# Reading a nanobody interface, edit by edit

A phenylalanine projects from a helix of the target, a heavy-metal-associated domain protein from Helicobacter pylori, and the starting nanobody gathers side chains around its ring. All structures and outcomes here are model predictions, and none comes from an experiment.

Target sequence: MKESFYIEGMTCTACSSGIERSLGRKSFVKKIEVSLLNKSANIEFNENETNLDEIFKLIEKLGYSPKKTLTKEKKNFLTLMLN

Starting nanobody: QVQLQESGGGLVQAGGSLRLSCAASGRTSILDMVGWFRQAPGKEREFVAAVKLINDRTYYADSVKGRFTISRDNAKNTVFLQMNSLKPEDTAVYYCAGAKLLRYGSGYDVDIYWGKGTQVTVSS

Predicted starting complex, target first:
């Protein structure tokens, strides 16, 4: 499973490298690339062992805020659903 | 695995009315909200109206408030858009959309299931 997402709260290269090392040590993560400049990540993981929700929780435990990219229509629906 | 089919589009004179239908089939129980979007030529697709399926709460774009009404049938497999006091600027392809809320960590995403669209043309 390949996924892309934003990560907020990264302020330096130690932040992005720390996320890469922490996730890259997990047996269920095949590949992880974190870009400080783009504030984003690309991950490849074993969907039989984990899911994106669990990966996001791991990143949140490190002190960062992962988020999915939302289209305009997705944002419209999300705003209404959460209101 | 959710299929949406719009119907009821057509040509109507300004000031007239149309009723659009959106028939849902497949795993429709996964949907949290159903709504309508429209796209005029050369413009971005824009929100029109939506209904939250758990409680029937409705939402409208400002441009259609008081003129359009979204509703559901008793079987809850069909969503309607009643369009009154139509204007030439309402001319567009109207799309039915079903939405499923997804949660990832403390954040969210949305899966959207789109219909094919139905043409509405309002002549002056």
């Amino acid at each position: 499973m390949k996924e892309s997402f934003y990560i907020e709260g990264m302020t330096c290269t130690a932040c992005s490298s720390g996320i890469e090392r922490s996730l890259g040590r997990k047996s269920f993560v095949k590949k992880i690339e974190v870009s400080l400049l783009n504030k984003s990540a690309n991950i490849e993981f074993n969907e039989n062992e984990t899911n994106l929700d669990e990966i996001f929780k791991l990143i949140e435990k490190l002190g960062y805020s992962p988020k999915k990219t939302l289209t305009k229509e997705k944002k419209n629906f999300l705003t209404l659903m959460l209101n | 695995q959710v299929q949406l089919q719009e119907s009821g589009g057509g040509l109507v004179q300004a000031g007239g009315s149309l009723r659009l239908s959106c028939a849902a089939s497949g795993r429709t129980s996964i949907l949290d909200m159903v709504g309508w979007f429209r796209q005029a030529p050369g413009k971005e697709r824009e929100f029109v109206a939506a209904v939250k399926l758990i409680n029937d709460r409705t939402y409208y774009a400002d441009s259609v408030k008081g003129r359009f009404t979204i509703s559901r049938d008793n079987a809850k497999n069909t969503v309607f858009l009643q369009m009154n006091s139509l204007k030439p600027e309402d001319t567009a392809v109207y799309y039915c959309a079903g939405a499923k809320l997804l949660r990832y960590g403390s954040g969210y995403d949305v899966d959207i299931y789109w219909g094919k669209g139905t043409q509405v043309t309002v002549s002056s």

Numbering runs sequentially along each chain and follows no antibody scheme. The phenylalanine is target Phe77, on a helix that also presents Glu73, Lys74, Leu80 and Met81. The binder meets this helix with its framework and its three variable loops, CDR1, CDR2 and CDR3. CDR3 also reaches target Leu52, Asp53, Phe56 and Glu60, and a loop bearing Lys68 and Leu70. A script chooses each edit and applies it to the best design so far.

## G35V

Binder Gly35, in CDR1, only grazes target Phe77. Does valine here bring about stronger binding than the starting design has?

Result: No, predicted binding weakens greatly.

The mutant cannot be placed reliably on the target. Glycine has no side chain, so a branched one probably takes space that the ring needs.

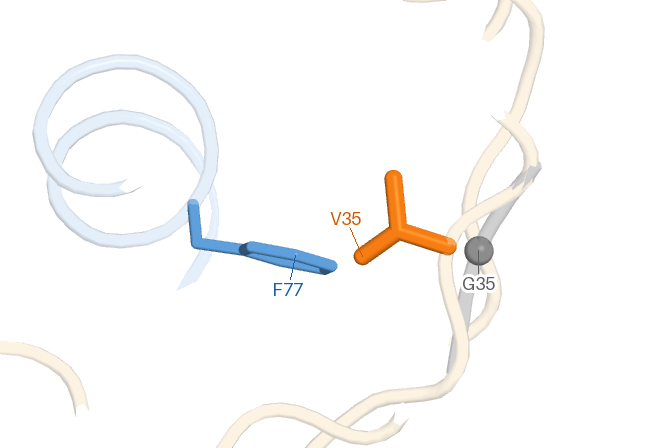
G35V is laid onto the earlier design's pose, with the old residue in gray, the new side chain in orange and target Phe77 in blue. Throughout, dashed lines are the polar contacts of just the one model drawn; the text follows the consensus of the predictions, so the two can differ.

## D109M

Binder Asp109, in CDR3, rests against target Lys68 and Leu70 and forms a salt bridge with Lys74. What does methionine do to affinity?

Result: It lowers the predicted affinity.

Met109 keeps only the Lys68 contact. Binder Tyr104 also leaves target Lys68, and the CDR3 backbone loses its hydrogen bonds to target Asp53 and Glu60. The flexible, neutral chain seems to give up a charge pair without replacing it.

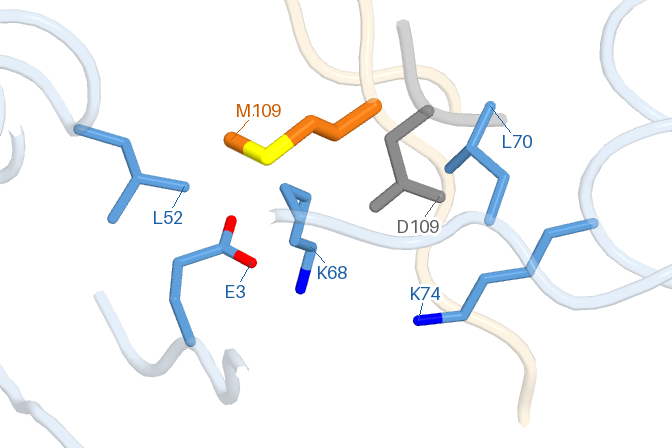
D109M is shown with target Glu3, Leu52, Lys68, Leu70 and Lys74.

## Y59H

Binder Tyr59, in CDR2, leans on target Leu80. Does the histidine mutant hold on as well?

Result: Yes, about as well in the model, and Tyr59 stays.

His59 still meets Leu80, although binder Lys52 no longer rests on target Met81. A smaller ring apparently covers the leucine adequately.

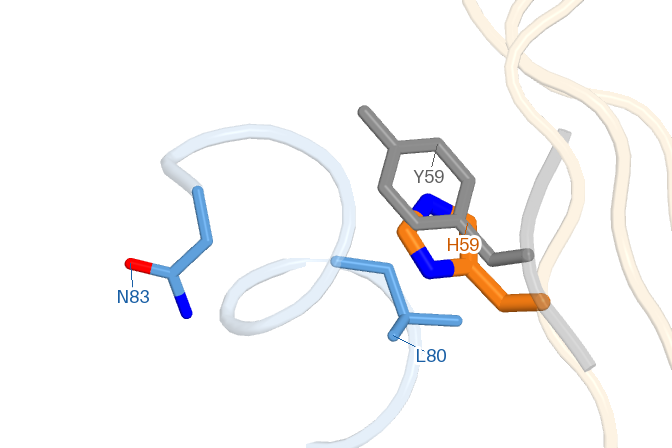
Y59H is shown with target Leu80 and Asn83.

## A99V

Binder Ala99, in CDR3, sets its methyl group against target Phe77. Is valine an upgrade?

Result: No, it is a predicted downgrade.

No dependable bound arrangement emerges. Valine is more hydrophobic, but its extra methyl groups may crowd a space that alanine already fills.

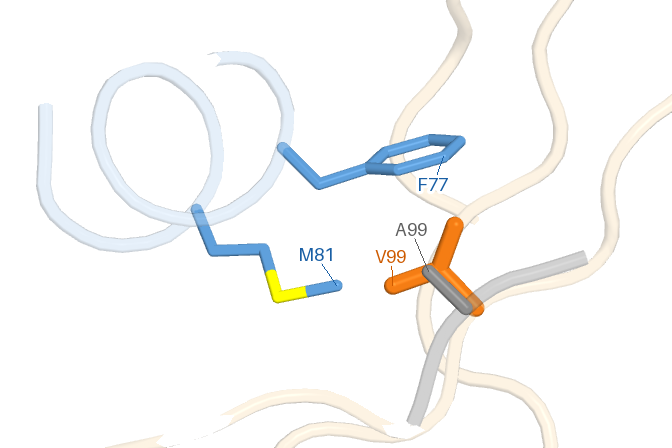
A99V is laid onto the earlier design's pose beside target Phe77 and Met81.

## R57N

Binder Arg57, in CDR2, just brushes target Asn83. Does asparagine improve on the best design so far?

Result: No, computed binding is on a par, and Arg57 stays.

Asn57 makes no lasting contact with the target. The arginine probably contributes little from this edge of the site.

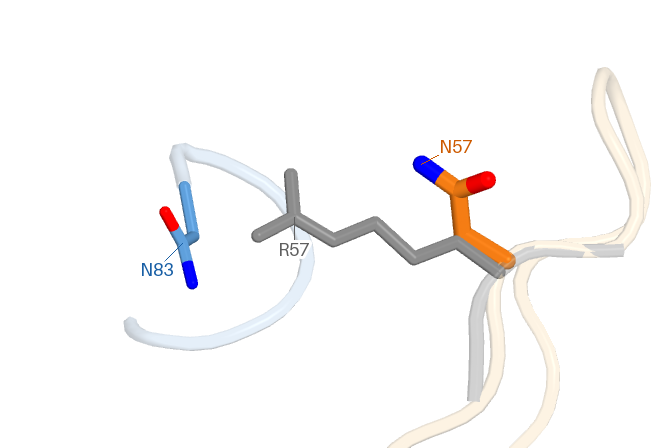
R57N is shown with target Asn83.

## D109Y

Binder Asp109 still pairs with target Lys74 and lies against Lys68 and Leu70. Does tyrosine bring about stronger binding?

Result: Yes, predicted binding is much stronger, and D109Y is carried forward.

Tyr109 keeps the Lys68 and Leu70 contacts, reaches target Phe56 and hydrogen-bonds to the Lys68 backbone. The salt bridge goes, as does the backbone hydrogen bond from binder Val110 to target Lys74. A broad ring with a polar tip seems to repay those losses in a way that methionine cannot.

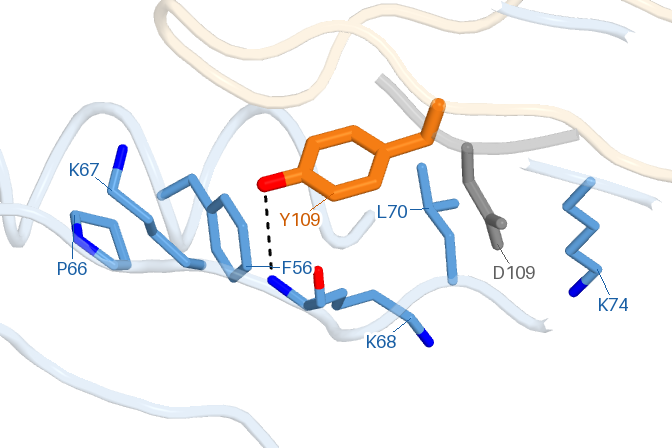
D109Y is shown with target Phe56, Pro66, Lys67, Lys68, Leu70 and Lys74.

## I112T

Binder Ile112, in CDR3, nestles among target Glu73, Lys74 and Phe77. What does threonine do to affinity?

Result: It sharply lowers the expected affinity.

The model finds no convincing complex. Even charged residues offer hydrophobic surface along their carbon chains, and the shorter, more polar threonine probably covers those chains and the ring poorly.

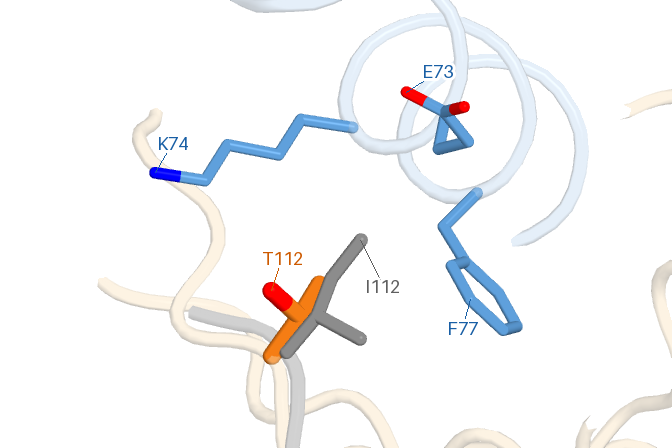
I112T is laid onto the earlier design's pose beside target Glu73, Lys74 and Phe77.

## L102I

Binder Leu102 lies in CDR3 without consistently touching the target. Does the isoleucine mutant hold on as well?

Result: Yes, it is predicted to hold about as well, and Leu102 stays.

Ile102 is equally uninvolved. Exchanging similar side chains outside the contact surface presumably disturbs little.

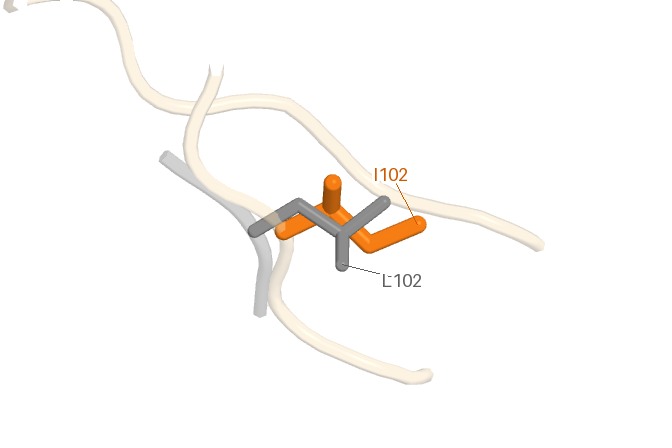
L102I is shown with no target residue near enough to draw.

## I112H

Binder Ile112 lies across target Glu73, Lys74 and Phe77. Is histidine an upgrade?

Result: No, the model makes it a large downgrade.

The mutant's placement is uncertain. Since a small polar side chain and a polar ring both fare badly, this position seems to need isoleucine's shape and hydrophobic character.

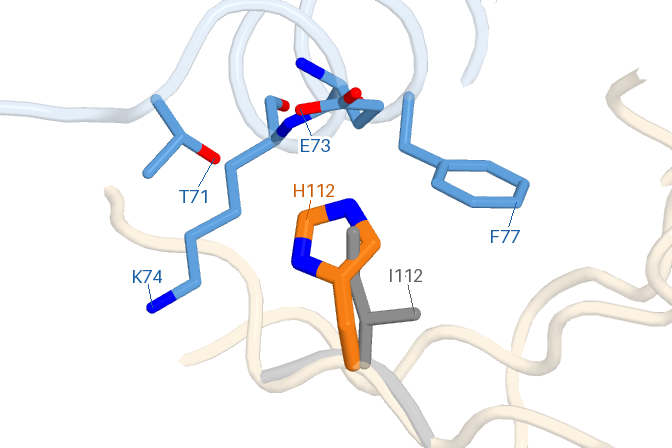
I112H is laid onto the earlier design's pose beside target Thr71, Glu73, Lys74 and Phe77.

## V110L

In the best design so far, binder Val110 in CDR3 touches target Lys74, Phe77, Leu78 and Met81. Does leucine improve binding?

Result: No, predicted binding declines steeply.

There is no trustworthy complex to inspect. Leucine is longer and branches farther from the backbone, which may be too much for so enclosed a position.

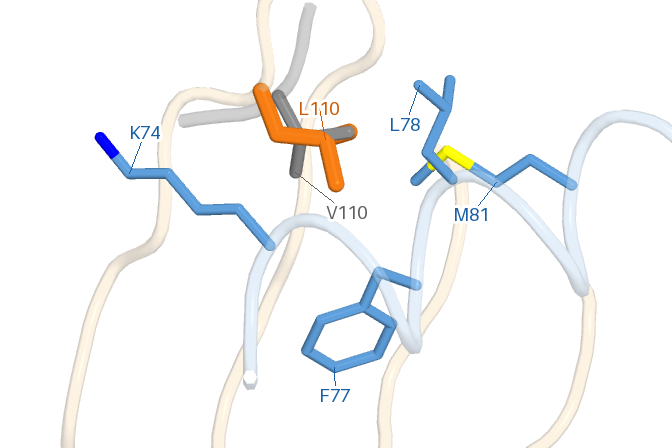
V110L is laid onto the earlier design's pose beside target Lys74, Phe77, Leu78 and Met81.

## D111V

Binder Asp111, in CDR3, makes only glancing contact with target Lys74. Does valine bring about stronger binding?

Result: No, modelled binding is far weaker.

The mutant has no well-defined position on the target, and so faint a contact does not explain the loss. Aspartate might support the loop's shape or complement nearby positive charge.

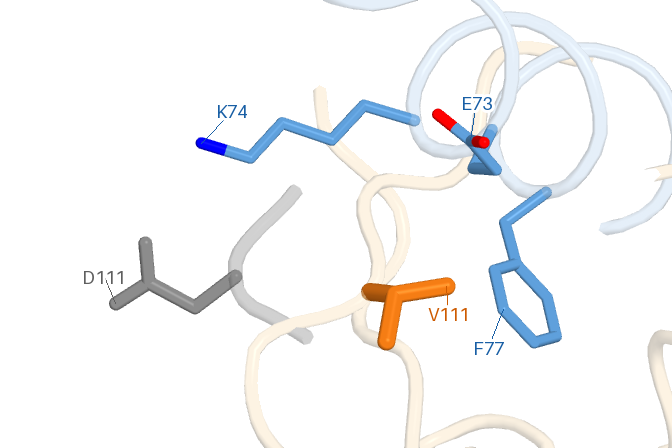
D111V is laid onto the earlier design's pose beside target Glu73, Lys74 and Phe77.

## R103Y

Binder Arg103, in CDR3, scarcely reaches target Asp53. What does tyrosine do to affinity?

Result: It lowers the computed affinity a great deal.

Tyr103 finds no stable partner on the target. Binder Ser106 loses its hydrogen bonds to target Glu60, binder Tyr109 trades target Phe56 for Lys74, and binder Asp32 gains contact with target Met81. The harm is probably indirect, passing through a rearranged CDR3.

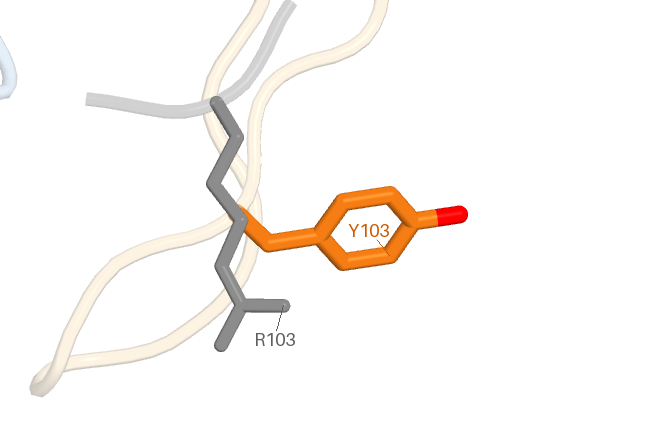
R103Y is shown with no target residue close enough to appear.

## G105E

Binder Gly105, in CDR3, hydrogen-bonds through its backbone to target Asp53. Does the glutamate mutant hold on as well?

Result: No, it is expected to hold on far less well.

Glu105 loses that bond and merely skims target Glu60. Binder Ser106 loses its bonds to Glu60 and binder Tyr104 leaves target Lys68, although binder Asp32 picks up target Met81. An acid is likely to be repelled by Asp53 and Glu60, and the loop may also need glycine's flexibility.

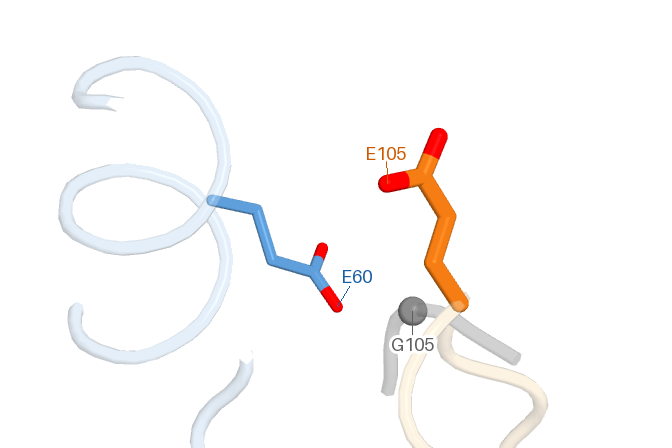
G105E is shown near target Glu60, with the old binder laid onto the new pose.

## Y104I

Binder Tyr104, in CDR3, spreads over target Leu52, Asp53, Phe56 and Lys68. Is isoleucine an upgrade?

Result: Yes, it is a predicted upgrade, and Y104I is carried forward with D109Y.

Ile104 touches only Leu52 and Phe56, and binder Tyr109 gives up its own contact with target Phe56. The contacts alone do not explain the gain, but a compact hydrophobic side chain may fit this nonpolar patch more comfortably.

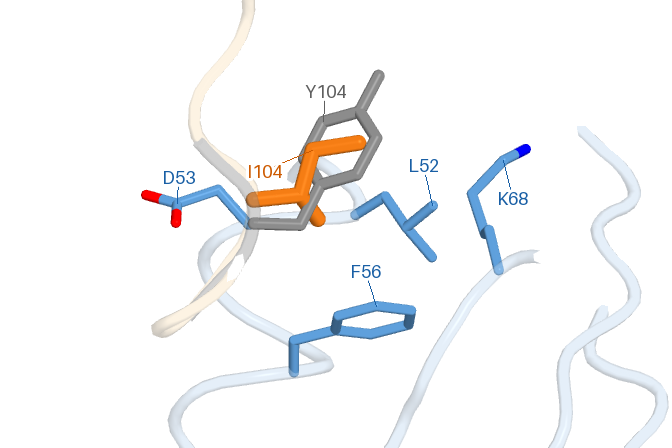
Y104I is shown with target Leu52, Asp53, Phe56 and Lys68.

## G35N

Binder Gly35 sits just within reach of target Phe77. Does asparagine improve on the best design so far?

Result: No, predicted binding declines severely.

Asn35 presses against Phe77, and binder Asp32 gains contact with target Met81. Added contact need not help: with valine and asparagine both faring badly, the likeliest reading is that the ring needs the room glycine leaves.

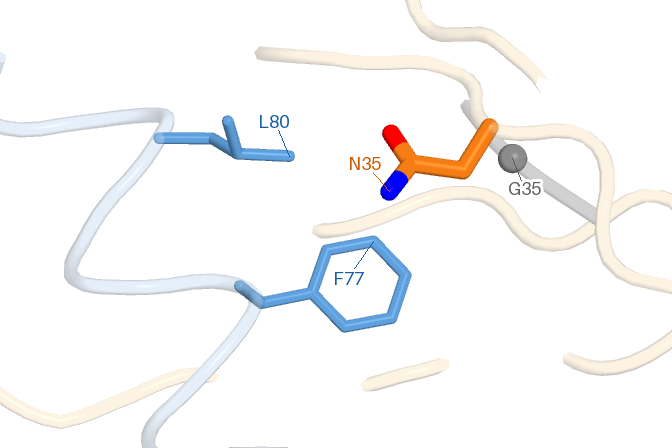
G35N is shown with target Phe77 and Leu80.

## A97G

Binder Ala97, at the base of CDR3, rests against target Phe77. Does glycine bring about stronger binding?

Result: No, modelled binding roughly matches the best design so far, and Ala97 stays.

Gly97 hardly meets the ring, and the salt bridge from binder Arg45 to target Glu73 becomes a simple packing contact. This methyl group appears dispensable.

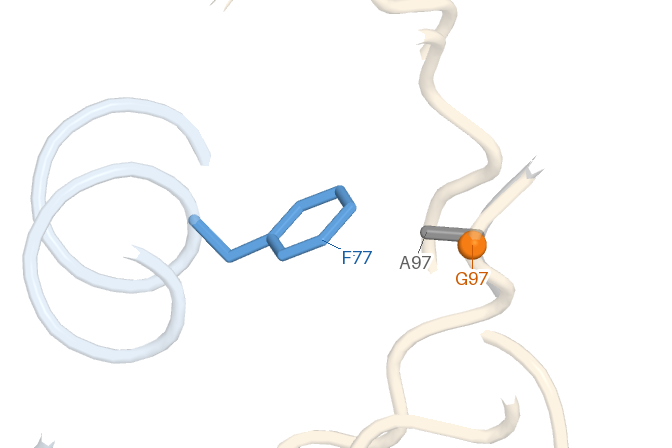
A97G is shown with target Phe77.

## Y109D

Binder Tyr109 lies on target Lys68 and Leu70 and hydrogen-bonds to the Lys68 backbone. What does restoring aspartate do to affinity, now that binder Ile104 is present?

Result: It greatly lowers the predicted affinity.

Asp109 recovers the salt bridge to target Lys74 but drops the tyrosine's contacts. Binder Val110 regains its backbone bond to Lys74 and loses touch with target Phe77. Engaging the target's loop again seems worth more than the charge pair.

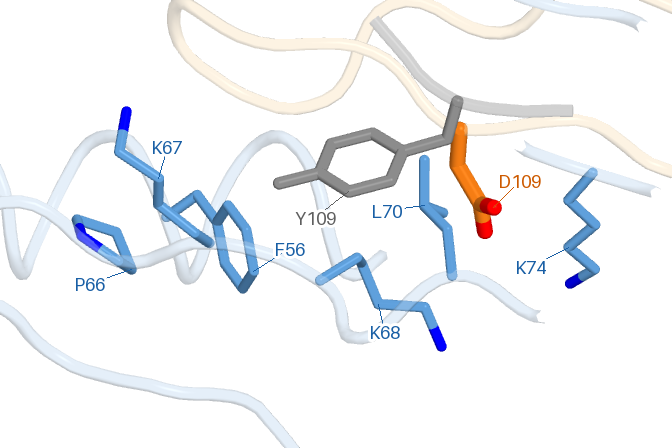
Y109D is shown with target Phe56, Pro66, Lys67, Lys68, Leu70 and Lys74.

## S106Y

Binder Ser106, in CDR3, hydrogen-bonds to target Glu60 through both backbone and side chain. Does the tyrosine mutant hold on as well?

Result: No, its predicted hold is far weaker.

The loop lands elsewhere, with the Tyr106 backbone bonding to target Ser4. Binder Ile104 exchanges target Leu52 and Phe56 for Phe5 and Ser40, binder Tyr109 meets target Tyr6, and binder Gly105 loses target Asp53. The bulky ring probably cannot reproduce serine's close fit against Glu60.

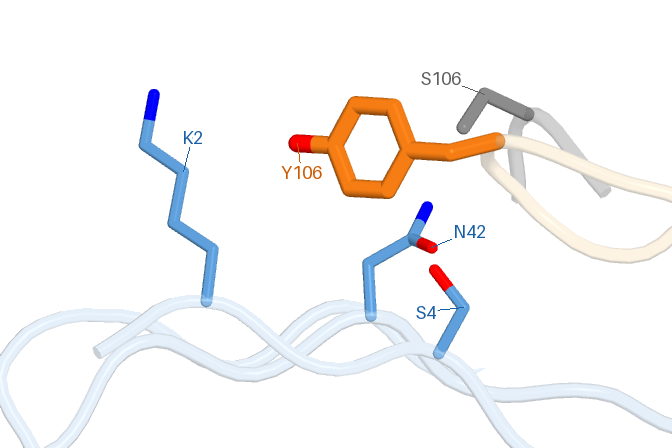
S106Y is shown with target Lys2, Ser4 and Asn42, with the old binder laid onto the new pose.

## The resulting design

The best design overall carries D109Y and Y104I. It has a confidently modelled interface and is predicted to bind far better than the starting nanobody.

Final sequence: QVQLQESGGGLVQAGGSLRLSCAASGRTSILDMVGWFRQAPGKEREFVAAVKLINDRTYYADSVKGRFTISRDNAKNTVFLQMNSLKPEDTAVYYCAGAKLLRIGSGYYVDIYWGKGTQVTVSS

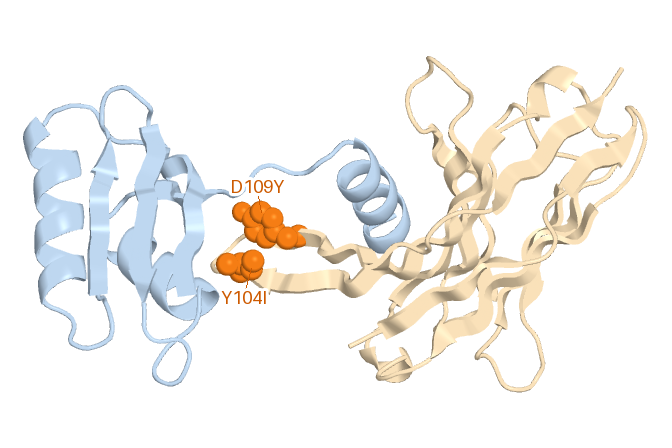
The final complex shows the target in pale blue and the binder in pale orange, with the Y104I and D109Y side chains as orange spheres.

## What this target wants from a binder

The predictions favor a close-fitting hydrophobic pocket around target Phe77. On the binder, that means glycine at 35, alanine at 99, alanine or glycine at 97, valine at 110 and isoleucine at 112. Binder Met33, Phe37, Phe47, Leu101, Tyr108 and Trp114 cover more of the same helix, while binder Glu44 and Arg45 pair with target Lys72 and Glu73, though no edit tests these positions.

Beyond that helix, the predictions favor a compact hydrophobic isoleucine at binder position 104, against target Leu52 and Phe56. At binder position 109 they favor tyrosine, which both covers the target's loop and hydrogen-bonds to it. Binder Gly105 and Ser106 are best kept small and able to bond with target Asp53 and Glu60. Binder positions 57, 59 and 102 accept the edits tried without benefit.

The things to avoid on the binder, according to the predictions, are extra bulk at 35, 99 or 110, polar side chains at 112, an acid at 105 and a large ring at 106. Light contact is no guarantee that a residue is free to change, since both R103Y and D111V carry a heavy predicted cost.